The target is a Tox-REase-2 domain-containing protein from Streptomyces bathyalis.

Target sequence: MRVSGSPEYGVHIPRGISASNRLMVDGMRDRDGMAVEAKYVKNEGRDCYRTVDELRRAHHGESRRDFMFEKDREELVKYQAAVQHPGNSEMRGVETVTNYRDAVPYWRVMMAAYGIKGYSRYVP

Starting minibinder: MITREELIDYLEDSERAEAIIREFFESRGKDLDDPDLFYVDTPDGPREMSFGEFLELAFDLLDYIEEEIRRRQ

The predicted pose of the binder on its target:
Amino acid sequence: MRVSGSPEYGVHIPRGISASNRLMVDGMRDRDGMAVEAKYVKNEGRDCYRTVDELRRAHHGESRRDFMFEKDREELVKYQAAVQHPGNSEMRGVETVTNYRDAVPYWRVMMAAYGIKGYSRYVP
Amino acid sequence: MITREELIDYLEDSERAEAIIREFFESRGKDLDDPDLFYVDTPDGPREMSFGEFLELAFDLLDYIEEEIRRRQ
């Protein structure tokens, strides 16, 4: 269950990938071990470039959003490290939750490409 | 060419999404449960995938999923 507007949950990560040994996630769901991460888009997705279409443009060197994808990749490194960390033995994966349906495939593909188990889900 | 709606509908089922993704990695000789999945073997030892390699993998995965959706039509 995602905790709306409430305190973040800290999970372990190695210091080498961050200045901190903790990564704060928005929620932790006990029944399936999913760390829940909210990926809400302001303006209801009108200017969201986190889409498979924009990934295709980046693949062909035609996107002006490469810095955004690289920043997302840096965050994904932390998720992957958290799922593997022995101190987080009850964490099974990451669920990204978004208010923009077109971003669902983006997050699912990005997580999968980085070896992160979990889901991407649309919640209005 | 598949639609965005078809892609989203296919991926909303978490078991189905994990199964096709696992199948993709297995077809490349990779195990989705391997903690070193994003490392690349080089003559000088393993290193993290570059940003370009990451994008290429993401694109290949997307194509694999889209091909599977087409087979279902």

All structures and binding outcomes described here come from computation, and none has been measured.

Round 1 makes the swaps R4Y/D36Y/L62W, in the binder's first helix, a loop and its third helix. The starting design, which serves as the template, has no reliable placement on the target, so the old residues have no assignable contacts. The variant underperforms in silico and is dropped. Its placement is also uncertain, leaving no structural explanation for the result.

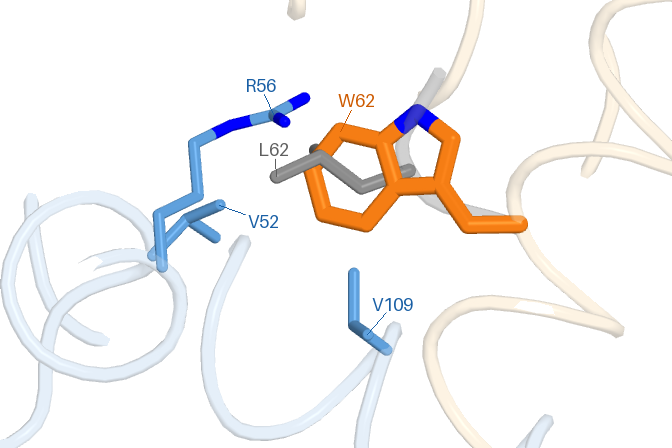
L62W is shown with the old side chain in gray, the new one in orange, and target Val52, Arg56 and Val109 in blue. Only one of the repeated predictions is pictured each time, with dashes for its possible hydrogen bonds; the text counts only contacts that most of the models share.

Round 2 tries S14I/M49D, in the second helix and a loop, where the original partners are likewise unknown. The pair is predicted to impair binding. Adding a branched hydrophobic side chain and a negative charge yields no dependable pose, and their effects cannot be separated.

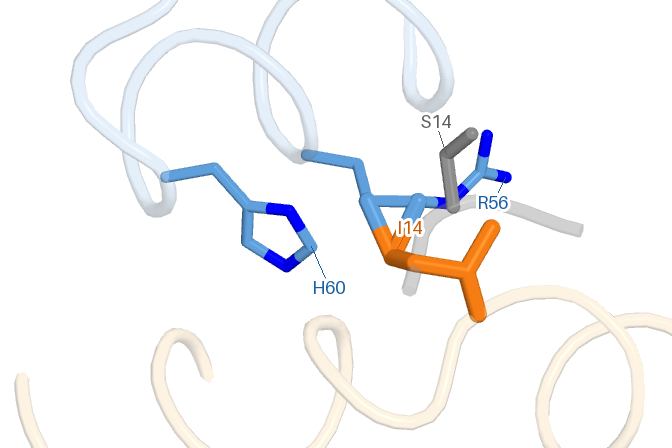
S14I appears near target Arg56 and His60, with the old binder laid onto the new pose.

Round 3 combines R4Y/E12V, removing opposite charges from the first helix, neither with a known partner. Predicted binding is essentially unchanged, and the template stays. The model still cannot settle where the binder sits.

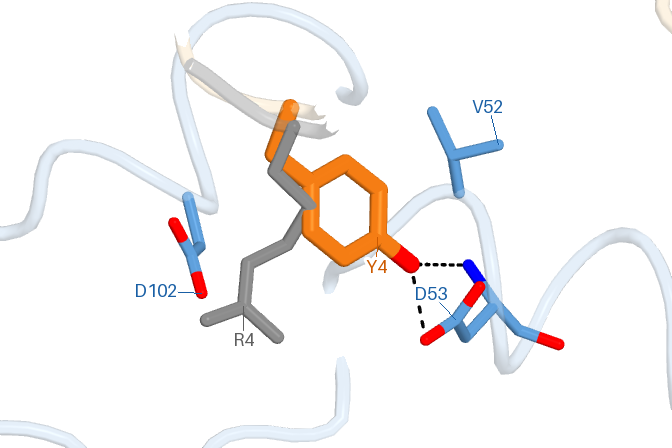
R4Y is shown beside target Val52, Asp53 and Asp102.

Round 4 tests R4Y alone, again without known contacts for binder Arg4. The swap is predicted to be harmless but brings no gain, so it is not kept. Tyr4 lies against target Val52, Asp53 and Asp102 and hydrogen-bonds to the Asp53 backbone. Plausible local contacts evidently need not make a better design.

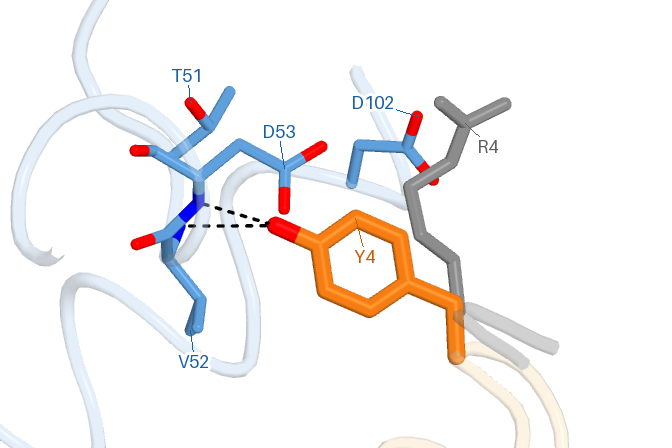
R4Y is drawn with target Thr51, Val52, Asp53 and Asp102.

Round 5 makes F25H in the second helix, where the phenylalanine has no established partner. The variant is about level with the template by the score and is set aside. With the smaller, more polar ring, the pose remains unresolved.

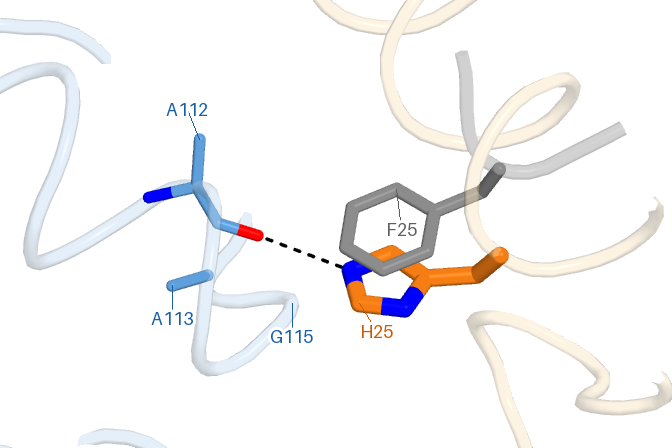
F25H appears beside target Ala112, Ala113 and Gly115.

Round 6 returns to binder Ser14 and Met49, both without defined contacts, with S14R/M49R. This design is predicted to bind far better and becomes the template. A credible pose emerges, in which Arg14 forms a salt bridge with target Asp32 and rests on Tyr119, despite the nearby positive charge of target Arg29. Binder Arg49 only grazes target Arg73. Arginine can reach an acid while laying its long side chain against a ring, which suggests a role for position 14, but neither swap is tested alone.

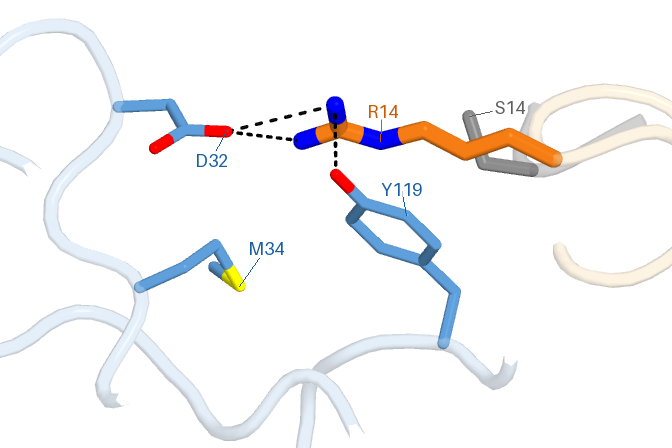
S14R is shown with target Asp32, Met34 and Tyr119.

Round 7 introduces Y39K in the binder's first strand, where Tyr39 makes no lasting contact with the target. The swap is predicted to be very harmful and is rejected. The complex loses its well-defined pose. Interface contacts do not explain this, though the tyrosine may support the binder's own fold.

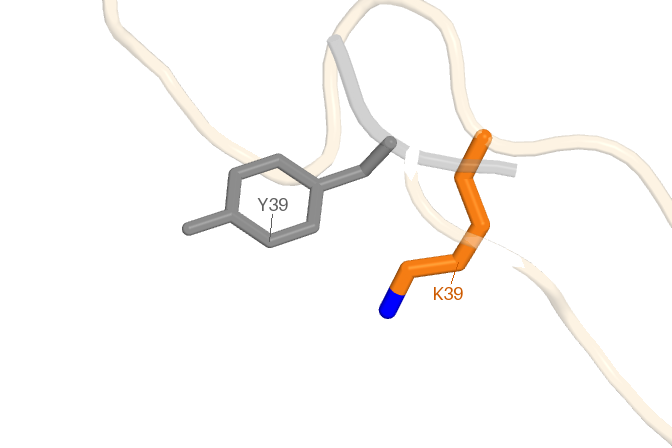
Y39K is shown with the variant laid onto the earlier design's pose and no target residue close enough to draw.

Round 8 shortens an acid in the second helix with E18D. Binder Glu18 only brushes target Arg108. The variant outperforms the template in silico and replaces it. Asp18 makes a salt bridge with that arginine. Since the charge is the same, the likely gain is geometric, with the shorter side chain holding its carboxylate where the arginine can meet it.

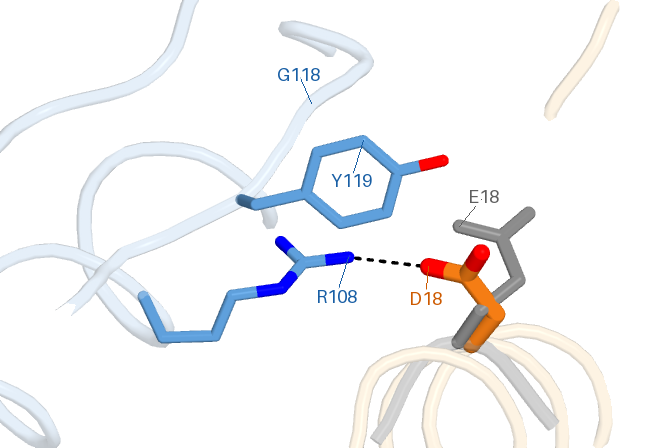
E18D is drawn with target Arg108, Gly118 and Tyr119.

Round 9 alters two loop residues with P35L/R49Y. Binder Pro35 lightly touches target Gln80 and Gln84, as binder Arg49 does target Arg73. The result is inferior by the score, and both swaps are discarded. Leu35 settles against target Gln84, whereas Tyr49 finds no regular partner. The loops may miss proline's rigidity or arginine's charge, but such marginal contacts decide little.

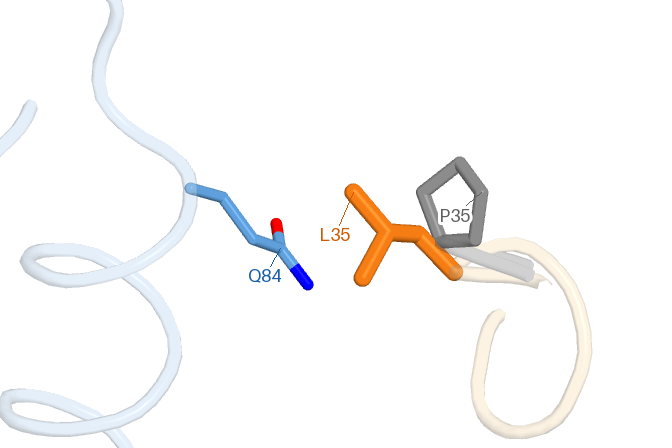
P35L appears next to target Gln84.

Round 10 applies L7F/D9N/R49K. In the first helix, Leu7 sits against target Val52 and Pro105 and Asp9 pairs with target Arg101, while binder Arg49 skims target Arg73. The set is predicted to bind worse and is not retained. Phe7 keeps only Pro105, Asn9 trades the salt bridge for a hydrogen bond, and Lys49 makes a backbone hydrogen bond with Arg73. Elsewhere, binder Glu5 picks up a salt bridge to Arg101, binder Leu62 shifts from target Arg56 to Val109, and binder Phe38 leaves target Gly115. The replacement contacts apparently fail to cover the losses.

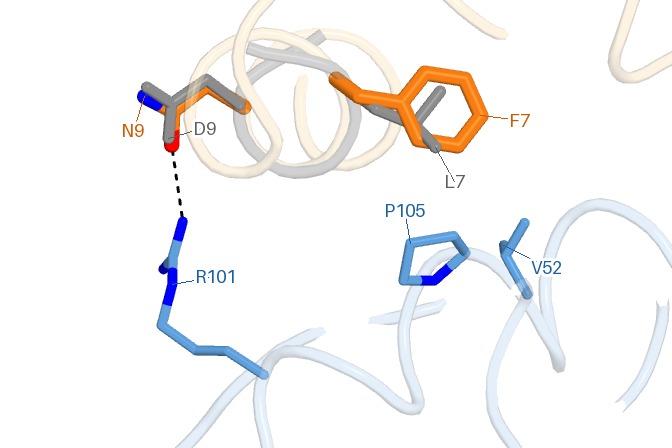
L7F/D9N is shown with target Val52, Arg101 and Pro105.

Round 11 shrinks three side chains with R14S/I21G/F38A. In this template, Arg14 pairs with target Glu95 and lies on Tyr119, close to Arg29 and Arg121. Binder Ile21 meets target Arg108 and Ala112, and binder Phe38 meets target Tyr114 and Gly115. The variant underperforms badly in silico. Ser14 retains Tyr119 without the salt bridge, Gly21 has no steady partner, and Ala38 keeps only Tyr114. New packing by binder Ala17, Phe25 and Phe51 does not rescue it. Lost contact area is a likely cause, and glycine may also loosen the second helix.

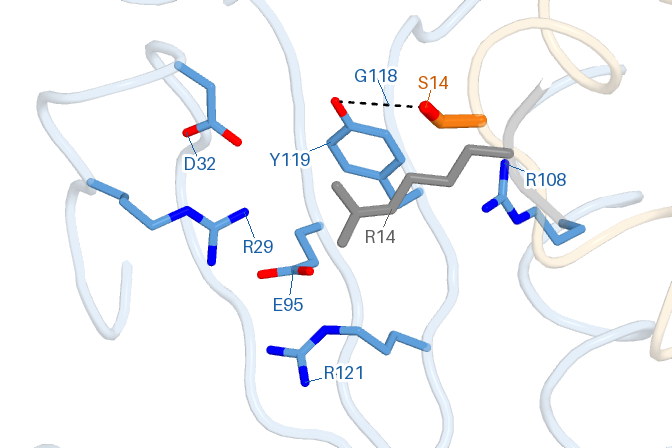
R14S is drawn among target Arg29, Asp32, Glu95, Arg108, Tyr119 and Arg121.

Round 12 installs large aromatics with R14Y/F54W. Binder Arg14 engages target Glu95 and Tyr119, and Phe54, in the third helix, rests on target Ala113 and Tyr114. Together the swaps are predicted to impair binding severely. No trustworthy pose remains to inspect. Tyrosine cannot supply the salt bridge and tryptophan may be too bulky, but either explanation is conjecture.

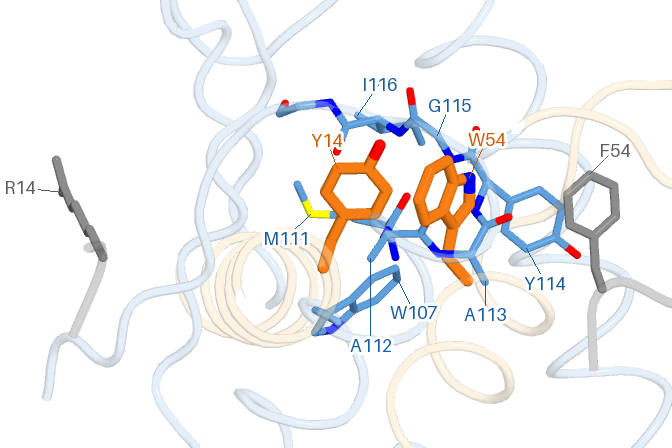
R14Y/F54W is shown near target Trp107 and Met111 through Lys117, with the variant laid onto the earlier design's pose.

Round 13 makes L11E/E56L. Binder Leu11 lies against target Pro105, and binder Glu56 just reaches target His59. By the score the variant is inferior, so the template holds. Glu11 contacts target Val104, Pro105 and Arg108 and forms a salt bridge with the last, while Leu56 has no consistent contact. Binder Phe51 and Phe54 also gain packing, so the contacts alone do not account for the decline. Partly burying a carboxylate may cost more than its salt bridge returns.

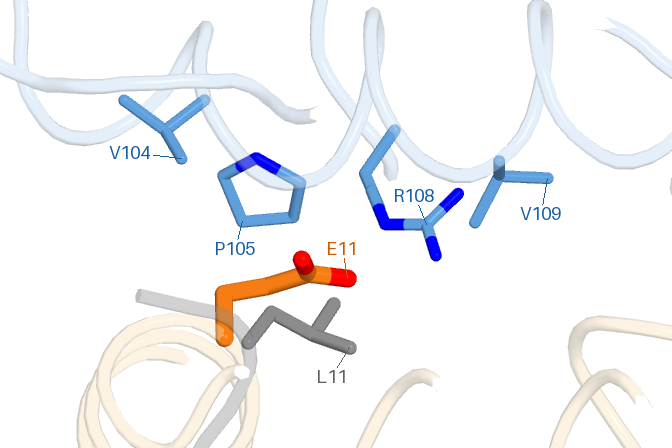
L11E appears with target Val104, Pro105, Arg108 and Val109.

Round 14 tries E12F/R14S/I21G. Binder Glu12 forms a salt bridge with target Arg101, Arg14 engages target Glu95 and Tyr119, and Ile21 covers target Arg108 and Ala112. The design is predicted to bind much worse and is dropped. Phe12 lies against target Arg101, Val104 and Tyr122, with a backbone hydrogen bond to Arg108, but Ser14 and Gly21 hardly reach the target. The salt bridges of binder positions 12, 14 and 18 all disappear, probably outweighing the added packing. R14S/I21G also features in round 11, which casts suspicion on that pair without separating its members.

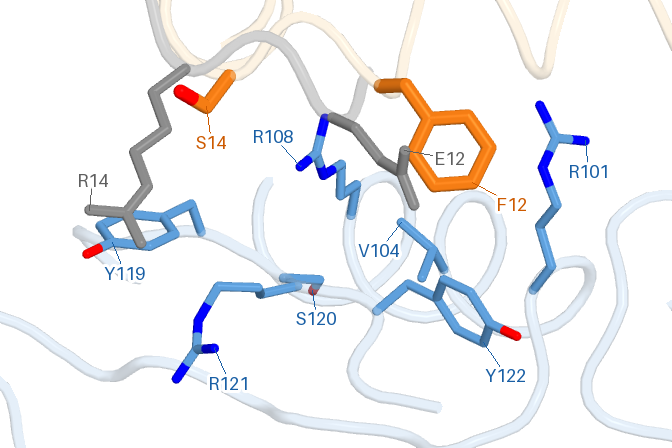
E12F/R14S is shown with target Arg101, Val104, Arg108, Tyr119 and Tyr122.

Round 15 changes the third helix with E56L/L61F. Binder Glu56 has glancing contact with target His59, and binder Leu61 sits on target Val109. The template outperforms this variant by a wide margin in silico. Leu56 still grazes His59, Phe61 reaches target Ala112 as well as Val109, and binder Leu62 joins it on Val109. These contacts leave the result unexplained. E56L is shared with round 13, but is never tried alone.

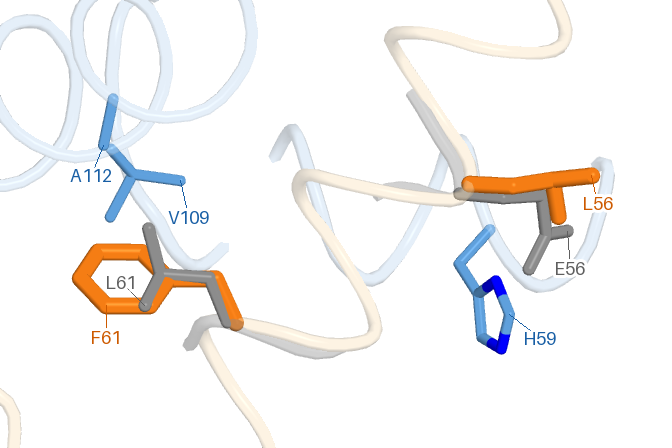
E56L/L61F is drawn with target His59, Val109 and Ala112.

Round 16 brings A17G/F51L/F54L. Binder Ala17 brushes target Arg108. In the third helix, Phe51 rests on target Phe69, Glu70 and Arg73, and Phe54 on target Ala113 and Tyr114. The combination is predicted to improve binding, and all three swaps enter the template. Both leucines keep the old partners, with Leu51 adding target Asp66 and Leu54 adding target Arg73 and Met110, while Gly17 stays peripheral. Binder Leu11 and Glu12 gain backbone hydrogen bonds with target Arg108 and Tyr119, respectively, although some packing on target Val52, Arg56 and Arg108 is lost. The smaller side chains may let the binder seat more closely, but the credit belongs to the set.

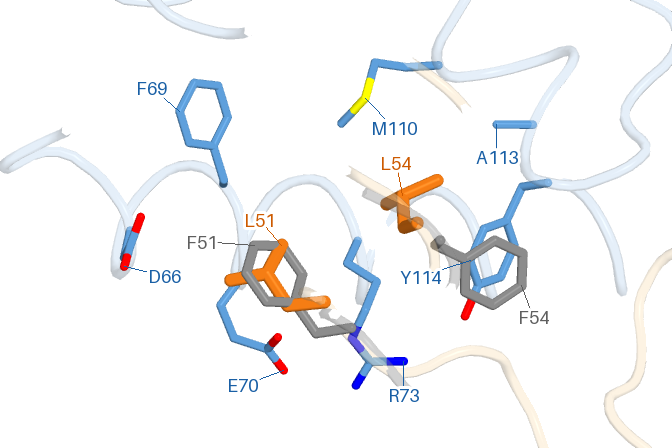
F51L/F54L appears with target Asp66, Phe69, Glu70, Arg73, Met110, Ala113 and Tyr114.

Round 17 tests L11Q/R14G. Binder Leu11 touches target Pro105 and has its backbone hydrogen bond with Arg108, while binder Arg14 still engages target Glu95 and Tyr119. The pair is predicted to be highly harmful and is left behind. Gln11 lies against Pro105 and Arg108 without that bond, and Gly14 merely skims Arg108. The backbone bond between binder Glu12 and target Tyr119 also goes. Losing Arg14's contacts is again a plausible cause, perhaps compounded by glycine's flexibility.

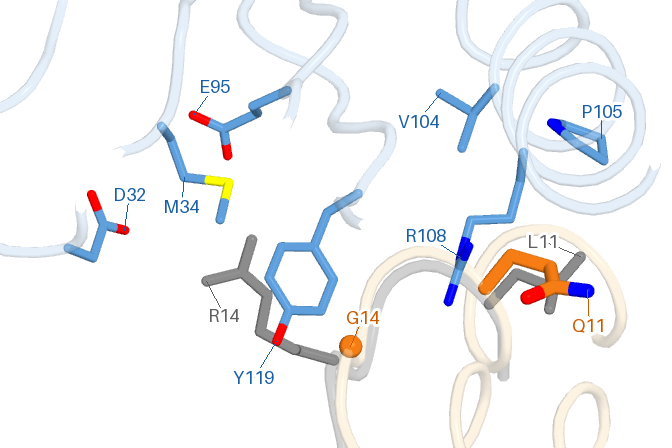
L11Q/R14G is shown with target Asp32, Glu95, Pro105, Arg108 and Tyr119.

Round 18 makes L57A/F59N in the third helix. Binder Leu57 contacts target Ala113, and binder Phe59 lies against target Arg56 and His59. The variant is superior by the score and becomes the template. Ala57 scarcely reaches Ala113, while Asn59 preserves the old packing partners and adds hydrogen bonds to target Arg56 and the backbone of Leu55. Binder Leu32 gains target Ala112 and Lys117, and binder Leu37 gains target Gly115, though some contacts lapse, including that of Leu51 with target Asp66. An amide that both donates and accepts hydrogen bonds probably suits this polar patch, but L57A may contribute too.

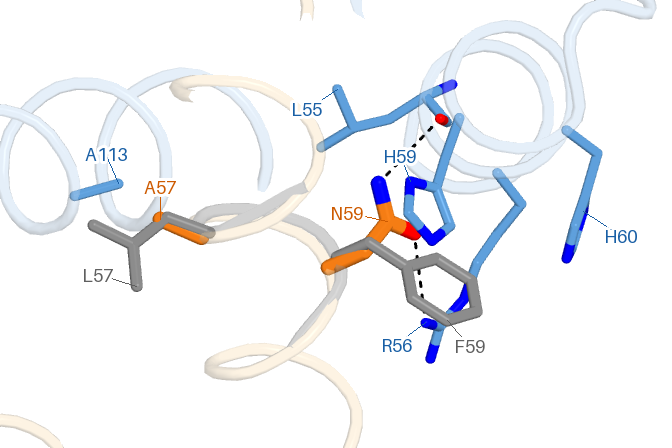
L57A/F59N is drawn with target Leu55, Arg56, His59, His60 and Ala113.

The best design overall is the one from round 18, carrying S14R/A17G/E18D/M49R/F51L/F54L/L57A/F59N. It is predicted to bind far better than the starting design, and its interface is modelled with confidence.

Final sequence: MITREELIDYLEDRERGDAIIREFFESRGKDLDDPDLFYVDTPDGPRERSLGELLEAANDLLDYIEEEIRRRQ

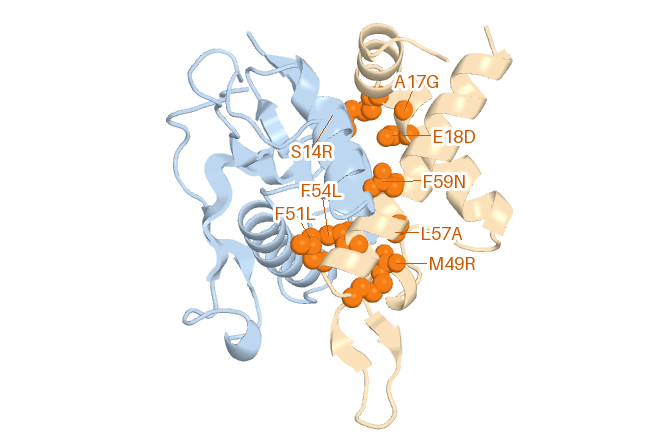
The whole final complex is shown with the target in pale blue, the binder in pale orange, and side chains that differ from the start as orange spheres.

The predictions favor a binder that covers the target's helical surface from Pro105 to Tyr114 with hydrophobic side chains. Binder Leu7, Ile8 and Leu11 gather on target Pro105, Ile21, Phe25 and Leu32 on target Ala112, and Leu61 on target Val109. Binder Phe38 and Leu54 meet target Tyr114, while Leu51 extends the interface to target Phe69, Glu70 and Arg73. Moderate size appears sufficient, as leucines at binder positions 51 and 54 belong to a favored combination, whereas larger aromatics at 7, 54 and 61 occur only in disfavored ones.

Around this surface, the models favor acids facing the target's basic residues. Binder Asp9 and Glu12 pair with target Arg101, Asp18 with target Arg108, Asp33 with target Lys117, Glu48 with target Arg73, and Asp63 and Glu66 with target Arg56. Aspartate at 18 is the only gain traced to a single swap. The preferred design also has arginines at binder positions 14 and 49 and a small hydrogen-bonding residue at 59. In the final model Arg49 hydrogen-bonds with target Ala113 and Tyr114, and Arg14 retains target Tyr119 but no salt bridge, so its value may lie in reach and packing as much as charge.

The predictions argue against lysine at binder position 39, even though the tyrosine there has no steady target contact. With less certainty, because the swaps come in groups, they also discourage replacing binder Arg14, making Leu11 polar, reducing Ile21 to glycine, or exchanging Glu56 for leucine.